Veg protein is the target, and the binder is a nanobody. Residues are numbered sequentially along each chain as shown, not by an antibody scheme.

Target, Veg protein: MSTRLTLNSIRKSIEDHVGEKVKLRANGGRKKILENEGILESVHPSIFVVRLQKDTQRKVTYSYSDVLTKTVQLDFVG

Starting nanobody, the first template: DVQLVESGGGLVQPGGSLRLSCAASESIINIFLLAWYRQGPGEQRELVAVIIDKGNTLYADSVKGRFTISRDNAKNMVYLLMSNLRPEDTAVYYCNRNENGPWGQGTQVTVSS

Backbone model:
């Protein structure tokens, strides 16, 4: 039996990838696609944090709802 | 980019079943979320079903209990098993990673007597 997908199940699945490299593609508005790569640094109740590969002093945040909507797409690459 | 190609559509009678397939051009094992969408005549494209890498699923209320999404990472395939089909399920069905496109050609499902 498949377990129902909720925002919490998304958070729990993403939590298992903390420390892994992640590729993100997000709609930046005005037909722009924003691509980022980094390390999944931390998971919080509503958001997760990615430390950027190209500028390790920079962190970006994403919400779990963004993953379900048309704004953020994720690839975990180990 | 991963290209996703839909197939398996056709004409079926009400109450019938179909299995749609979505073939990926590359490995899907790293893709967190995959989904089926559909667009009926004169309608906006809508989300039908979602599956994430751990296998959790979400269904639109209109298809819950009748449709099953699955993924086969070894074969790079996503499936949508549709049962107890109704005329309102008539649509072009699309497989994608989210709503941002690009969209394939889709596969037509027509439910009619």
């Amino acid at each position: 039996m498949s377990t129902r997908l909720t925002l919490n199940s998304i958070r729990k699945s993403i939590e298992d990838h903390v420390g892994e490299k992640v590729k993100l593609r997000a709609n930046g508005g005005r037909k722009k696609i924003l691509e980022n790569e980094g390390i999944l640094e931390s998971v919080h109740p509503s958001i997760f944090v990615v430390r950027l590969q190209k500028d390790t002093q920079r962190k970006v945040t994403y919400s779990y709802s963004d993953v379900l909507t048309k704004t953020v797409q994720l690839d975990f690459v180990g | 980019d991963v290209q996703l190609v839909e197939s398996g559509g056709g004409l079926v009678q009400p109450g019938g079943s179909l299995r749609l397939s979505c073939a990926a051009s590359e490995s899907i094992i790293n893709i967190f979320l995959l989904a089926w969408y559909r667009q009926g005549p004169g309608e906006q494209r809508e989300l039908v079903a979602v599956i994430i890498d751990k296998g959790n699923t979400l269904y639109a209320d209109s298809v819950k209990g009748r449709f099953t999404i699955s993924r086969d990472n070894a074969k790079n395939m996503v499936y949508l098993l549709m049962s107890n089909l109704r005329p309102e399920d008539t649509a072009v069905y699309y497989c994608n990673r989210n709503e941002n496109g690009p969209w394939g050609q889709g596969t037509q499902v027509t439910v009619s007597s």

Everything below, structures and effects on binding alike, is computed: each effect rests on how a structure prediction model scores the interface, and none has been measured.

## Round 1: CDR1 and CDR3

Bearing the N30->R/I31->L/F32->Y/N98->A substitution, the binder is predicted to bind the target far less strongly, so the template stays. In the template, F32 sits in CDR1 among the target's I10, S13, I14, V67, L74 and F76, and its backbone H-bonds with that of L74. N30 lies against F76 and V77, and N98 in CDR3 H-bonds to Q73. The variant has no reliable predicted placement on the target. One likely factor is the hydroxyl that tyrosine brings into a mostly greasy pocket, though four mutations changed together.

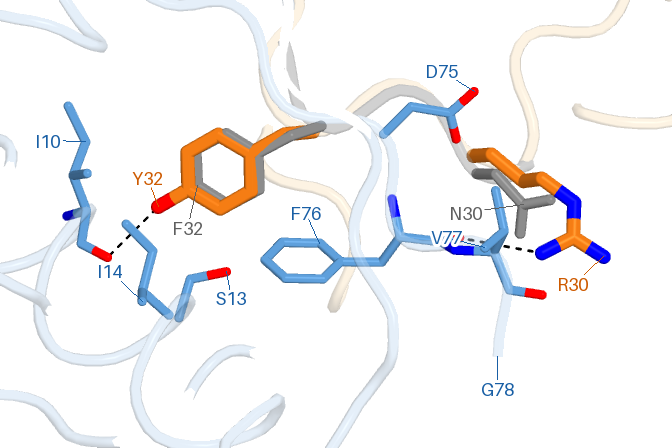
Close-up of F32->Y and N30->R, with the old side chains gray, the new ones orange and target residues, including I10, I14 and F76, blue. Each close-up shows one of several predicted models, with close polar atoms joined by dashes; the text follows the consensus of the predictions, so the two can differ.

## Round 2: CDR1 and CDR2

The interaction made by the F32->I/G55->S/T57->I/L58->M variant is predicted to lose a great deal of strength against the running best, and the template is kept. Again the model finds no dependable pose. In the template, T57 pairs through its backbone with T3 and L5, L58 rests on L5, and G55 only grazes T3. Isoleucine is as greasy as phenylalanine but has no flat ring, which may leave the F32 pocket poorly filled. The CDR2 mutations could also contribute.

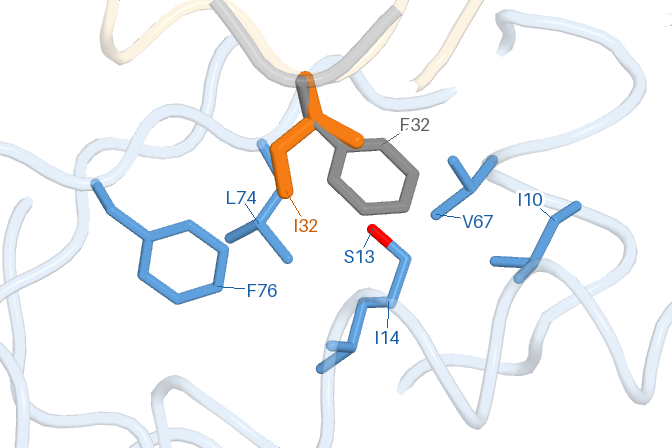
Close-up of F32->I beside target residues I10, I14, V67, L74 and F76.

## Round 3: all three loops

The binder with F32->D/I52->S/E99->S should, by prediction, bind the target far less avidly than the running best, and it is not carried forward. The template's I52 in CDR2 leans on L5, and E99 in CDR3 lies along K70. With the mutations, no pose can be trusted. The simplest inference is that aspartate puts a negative charge where the target offers mainly hydrophobic side chains.

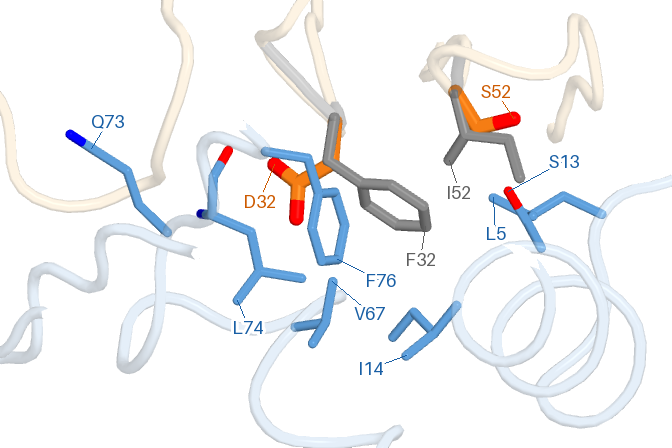
Close-up of F32->D and I52->S, with the variant laid onto the earlier design's pose near L5, I14, V67 and F76.

## Round 4: all three loops

In the F32->L/V50->L/N98->S variant, the bond with the target is predicted to be much weaker than in the running best; the template does not change. V50, in CDR2, makes only slight contact with L5, while N98 holds Q73 by an H-bond. The variant's pose is too uncertain to read contacts from. Leucine keeps the greasy character at position 32 but lacks the aromatic ring, a plausible reason for the loss, though not one this round isolates.

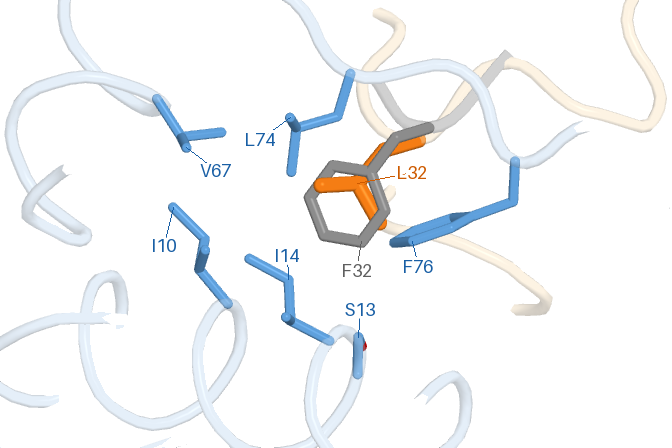
Close-up of F32->L beside target residues I10, I14, V67, L74 and F76.

## Round 5: CDR2 and CDR3

Judged against the running best, V50->I/N56->T/E99->A is predicted to confer improved binding to the target, and all three mutations enter the template. The binder shifts on the target's surface. I50 now rests on M1, joined there by L47 and L58, and I52 trades L5 for I10. T56 merely brushes S9 and S13, A99 still lies against K70, and D53 gives up an H-bond to S13. The larger isoleucine may help gather a greasy cluster around M1, but the three contributions cannot be separated.

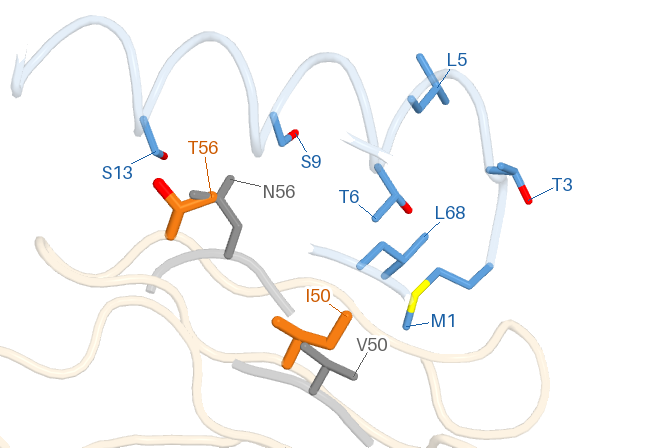
Close-up of N56->T and V50->I near target residues M1, T6, S9 and S13.

## Round 6: CDR1 and CDR2

Introducing F32->P/T56->G/Y59->W is predicted to lower binding to the target greatly, and the template remains as it was after round 5. T56 and Y59 make only light contacts there, Y59 with M1, whereas F32 is deeply engaged. No confident placement survives. Proline has no ring to match phenylalanine's and no backbone NH, so it may fail both the pocket and the backbone pairing with L74.

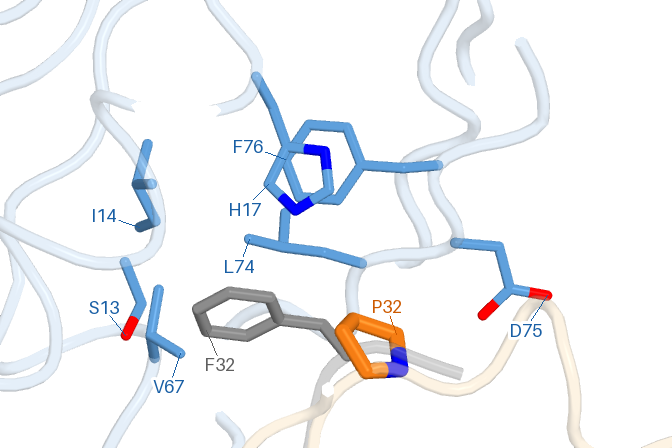
Close-up of F32->P, with the variant laid onto the earlier design's pose near I14, H17, V67 and L74.

## Round 7: CDR1 and CDR3

Bearing the F32->N/N96->I/R97->H substitution, the binder is predicted to bind the target far less strongly, and none of it is kept. In the template, R97 in CDR3 forms a salt bridge with D75 and an H-bond to Q73, while N96 just grazes K70. The model cannot settle the variant on the target. Small, polar asparagine is a poor substitute for phenylalanine in a greasy pocket, and weakening the charge pair at R97 may add to the damage.

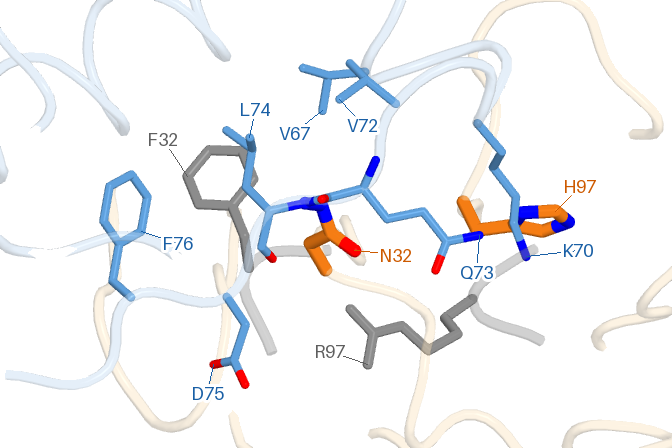
Close-up of F32->N and R97->H near target residues V67, Q73, L74 and D75.

## Round 8: CDR1 and CDR2

The interaction made by the N30->R/I50->F/L58->R/Y59->F variant is predicted to lose much of its strength against the running best, so the template stands. Here the pose holds. R30 keeps the backbone H-bond with F76, F50 moves from M1 to T6, I10 and L68, and F59 touches M1 as lightly as Y59 did. R58 loses T6 but gains an H-bond to S9. Putting a charge in place of greasy L58 may be costly, yet the contacts alone do not account for so large a drop.

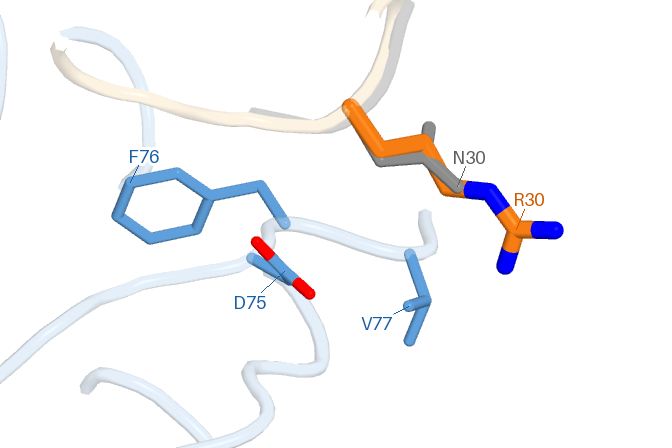
Close-up of N30->R beside target residues D75, F76 and V77.

## Round 9: all three loops

The binder with I31->S/K54->Y/Y59->F/N98->M should, by prediction, bind the target far less avidly than the running best, and the template is retained. M98 spreads thinly over R25, N27, K70 and Q73, where N98 sat firmly on Q73. R97 loses its H-bond to Q73, and Y54 loses K54's light touch on D16 and H17. N100 does gain an H-bond to N27. Methionine cannot offer asparagine's polar amide to this polar patch, which may be part of the cause.

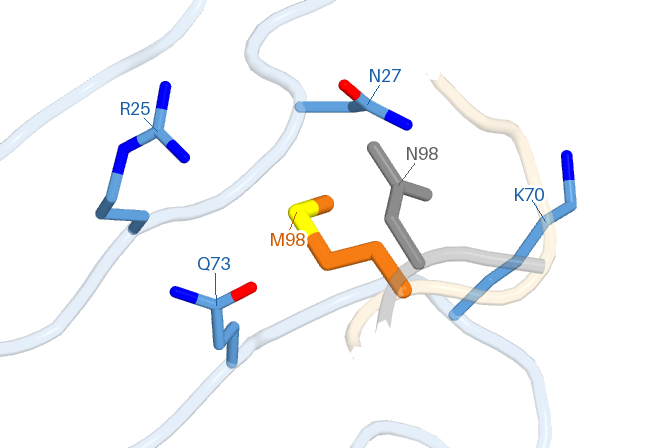
Close-up of N98->M beside target residues R25, N27, K70 and Q73.

## Round 10: CDR1 and CDR2

In the I31->V/L58->V variant, the bond with the target is predicted to be about as strong as in the running best, and the template is left alone. V31 skims L74 and D75 just as I31 did. V58 still rests on M1 and T6 but no longer reaches S9. Both changes swap one greasy side chain for a slightly smaller one, which fits the small effect.

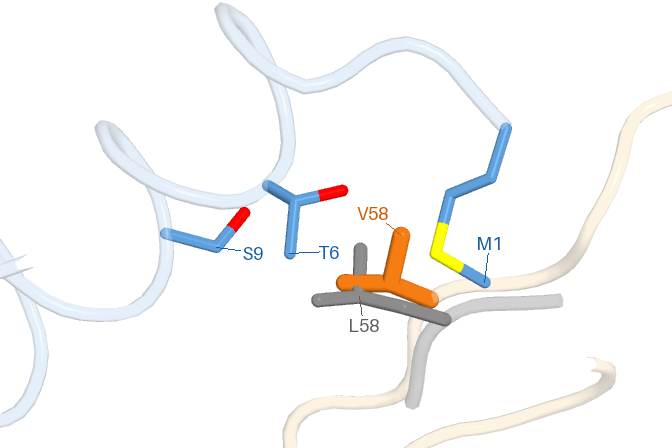
Close-up of L58->V beside target residues M1, T6 and S9.

## Round 11: all three loops

Judged against the running best, L33->Q/D53->Q/K54->H/N98->W is predicted to confer greatly diminished binding to the target, and it is dropped. The template's L33 lightly meets I10, V67 and K70, D53 H-bonds to H17, and N98 rests on Q73. The variant has no pose worth interpreting. Tryptophan is far bulkier than asparagine and may not fit at position 98, but any of the four could be responsible.

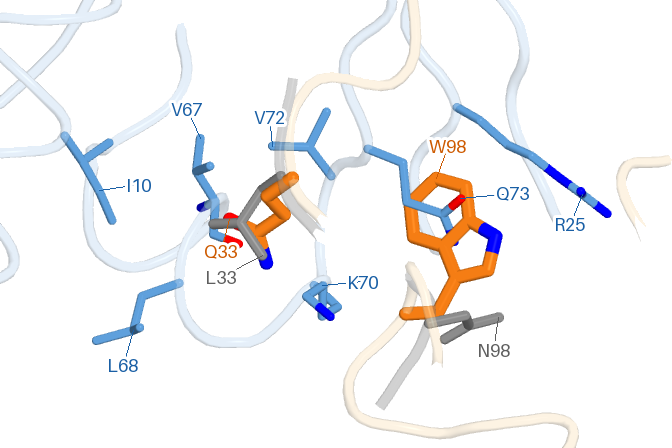
Close-up of N98->W and L33->Q, with the variant laid onto the earlier design's pose near I10, R25, V67 and Q73.

## Round 12: CDR2 and CDR3

Introducing T56->K/R97->S/N98->Y/A99->Q is predicted to lower binding to the target greatly, and the template is unchanged. S97 only grazes K70, so both the salt bridge with D75 and the H-bond to Q73 are gone. Y98 does gain R25 while keeping Q73, but Q99 has a looser hold on K70 than A99. The lost charge pair is the likeliest contributor, since serine carries no charge to offer D75.

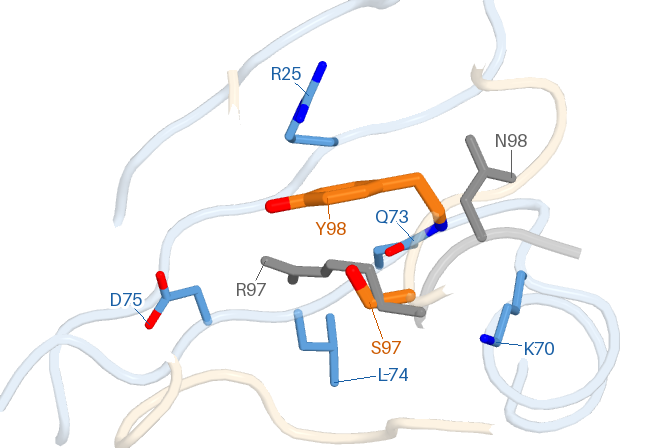
Close-up of N98->Y and R97->S near target residues R25, K70, Q73 and D75.

## Round 13: CDR3

Bearing the N100->L/G101->S substitution, the binder is predicted to bind the target far more strongly, and both mutations join the template. N100 only grazed N27, but L100 lies against A26, N27, I33, K70, V72 and Q73. G101 touched nothing, while S101 H-bonds to Q73. N98 also reaches T69, though R97 gives up its H-bond to Q73. A greasy side chain beside A26 and I33 is a sensible match, but the pair was tried only together.

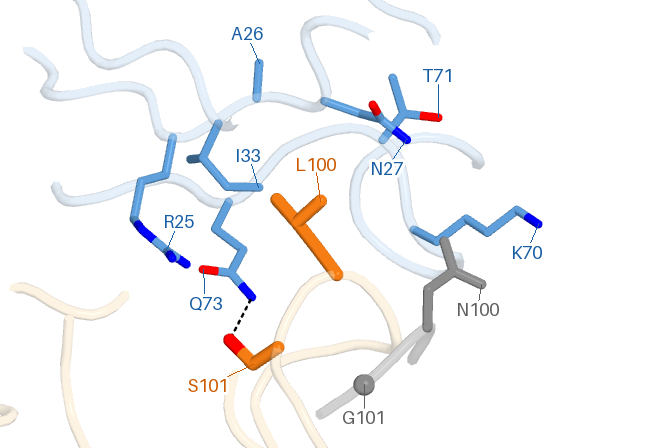
Close-up of N100->L and G101->S, with the old binder laid onto the new pose near A26, N27, I33 and Q73.

## Round 14: CDR2 and CDR3

The interaction made by the T56->N/L58->V/A99->E variant is predicted to keep roughly the strength of the running best, so the template does not move. N56 gains an H-bond to S13, and V58 swaps S9 for M1 while holding T6. E99 keeps A99's contact with K70 and its backbone H-bond with T69. Preserved contacts at position 99 fit the small effect, and the new H-bond brings no clear predicted benefit.

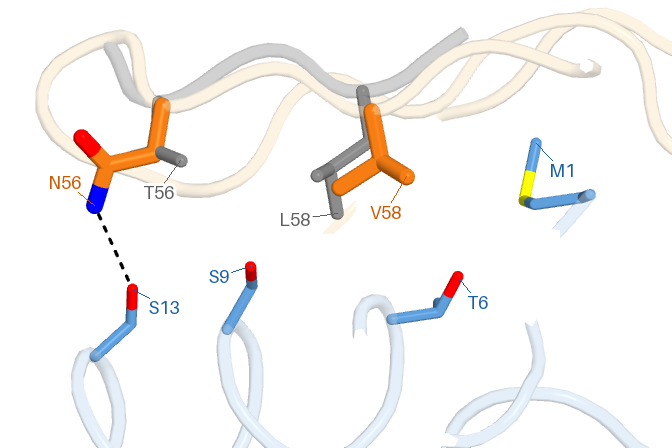
Close-up of L58->V and T56->N near target residues M1, T6, S9 and S13.

## Round 15: CDR2 and CDR3

The binder with I50->V/I52->F/S101->E should, by prediction, bind the target far less avidly than the running best, and it is set aside. V50 barely reaches M1, while F52 keeps I10 and S13 and adds S9. E101 loses the H-bond to Q73, and nearby L100 leaves A26 and A99 leaves K70. Glutamate is larger than serine and charged, so it may disturb this tight stretch of CDR3.

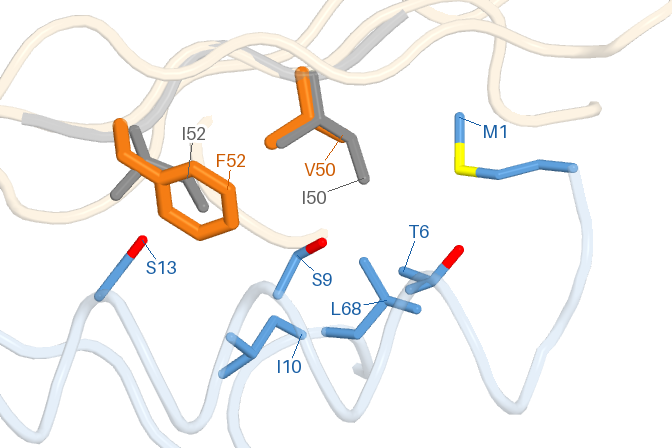
Close-up of I52->F and I50->V near target residues M1, S9, I10 and S13.

## Round 16: all three loops

In the I31->V/G55->R/L58->V/A99->E variant, the bond with the target is predicted to be stronger than in the running best, and all four mutations are carried forward. V58 now rests on M1 instead of T6 and S9, I52 gains S9, and D53 lies against H17. E99 holds T69 and K70 as A99 did, V31 still skims L74 and D75, and R55 touches nothing steadily. The contacts do not explain the gain, and no single mutation can claim it.

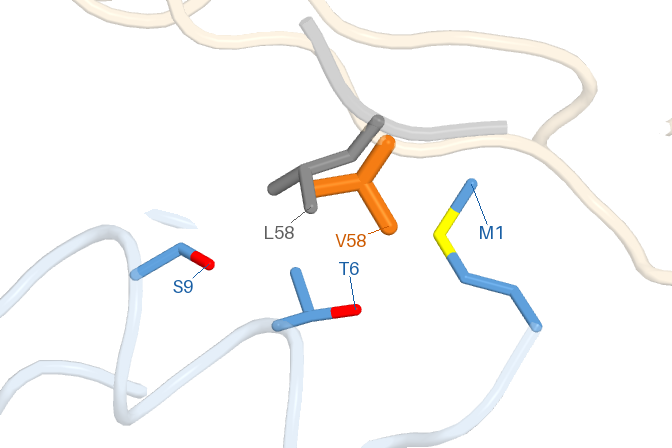
Close-up of L58->V beside target residues M1, T6 and S9.

## Round 17: CDR1 and CDR3

Judged against the running best, V31->G/E99->T/L100->Y is predicted to confer much diminished binding to the target, and the template holds. The pose shifts. Y100 merely brushes N27, K70 and T71, T99 loses its backbone H-bond with T69, and N30 loses its own with F76. Tyrosine's bulk and hydroxyl may suit leucine's greasy site badly.

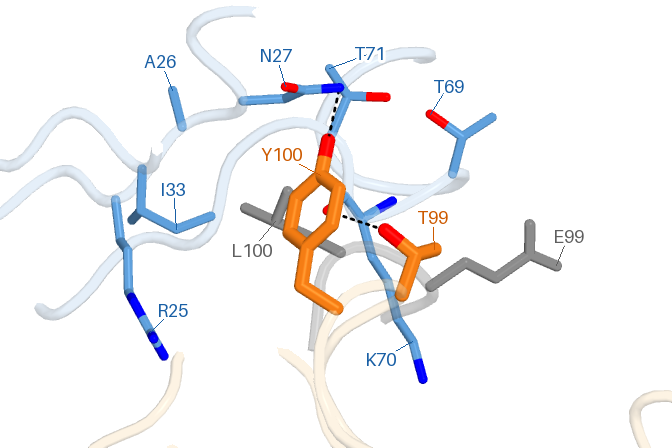
Close-up of L100->Y and E99->T near target residues A26, N27, I33 and T69.

## Round 18: CDR2 and CDR3

Introducing I50->V/D53->G/L100->A/S101->G is predicted to lower binding to the target greatly, and the template is kept. No reliable pose remains. Glycine has no side chain to replace D53's H-bond to H17 or S101's to Q73, and alanine is much smaller than leucine at position 100. Lost side-chain contacts are a reasonable explanation, but not one that singles out a position.

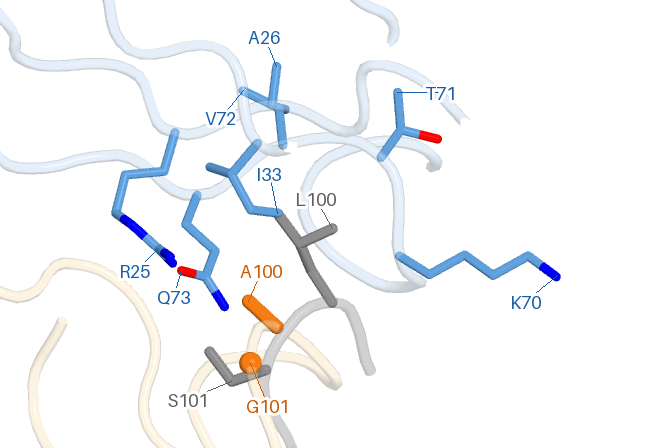
Close-up of L100->A and S101->G, with the variant laid onto the earlier design's pose near A26, I33, K70 and Q73.

## The final design

The best design overall is the template set in round 16, predicted to bind far more strongly than the starting nanobody. It carries I31->V, V50->I, G55->R, N56->T, L58->V, N100->L and G101->S; position 99 is back to its original glutamate.

Final nanobody: DVQLVESGGGLVQPGGSLRLSCAASESIINVFLLAWYRQGPGEQRELVAIIIDKRTTVYADSVKGRFTISRDNAKNMVYLLMSNLRPEDTAVYYCNRNELSPWGQGTQVTVSS

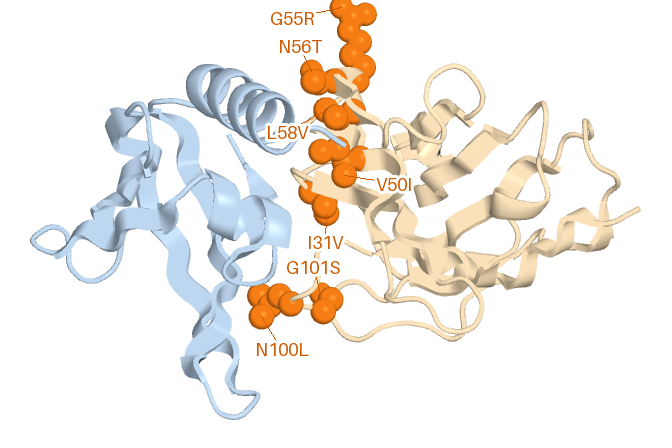
The whole final complex, with the target pale blue, the binder pale orange and the side chains that differ from the start shown as orange spheres.

## What this target wants from a binder

The predictions favor a phenylalanine at position 32, set among I10, I14, V67, L74 and F76. Tyrosine, isoleucine, leucine, proline, aspartate and asparagine all appeared in variants without a reliable pose, though always alongside other mutations.

In CDR3, they favor arginine at 97 to pair with D75, asparagine at 98 near Q73, leucine at 100 against A26 and I33, and serine at 101 for Q73. Every replacement tried at these positions, once the favored residue was in place, came with a large predicted loss, but never alone. Position 99 is more forgiving: alanine and glutamate both work beside K70.

In CDR2, modest greasy side chains suit the area around M1: isoleucine at 50, and leucine or valine at 58. Aspartate at 53 is worth keeping for H17. The predictions advise against polar or charged residues in the position 32 pocket, against losing the positive charge at 97, and against shrinking leucine 100 or replacing it with tyrosine.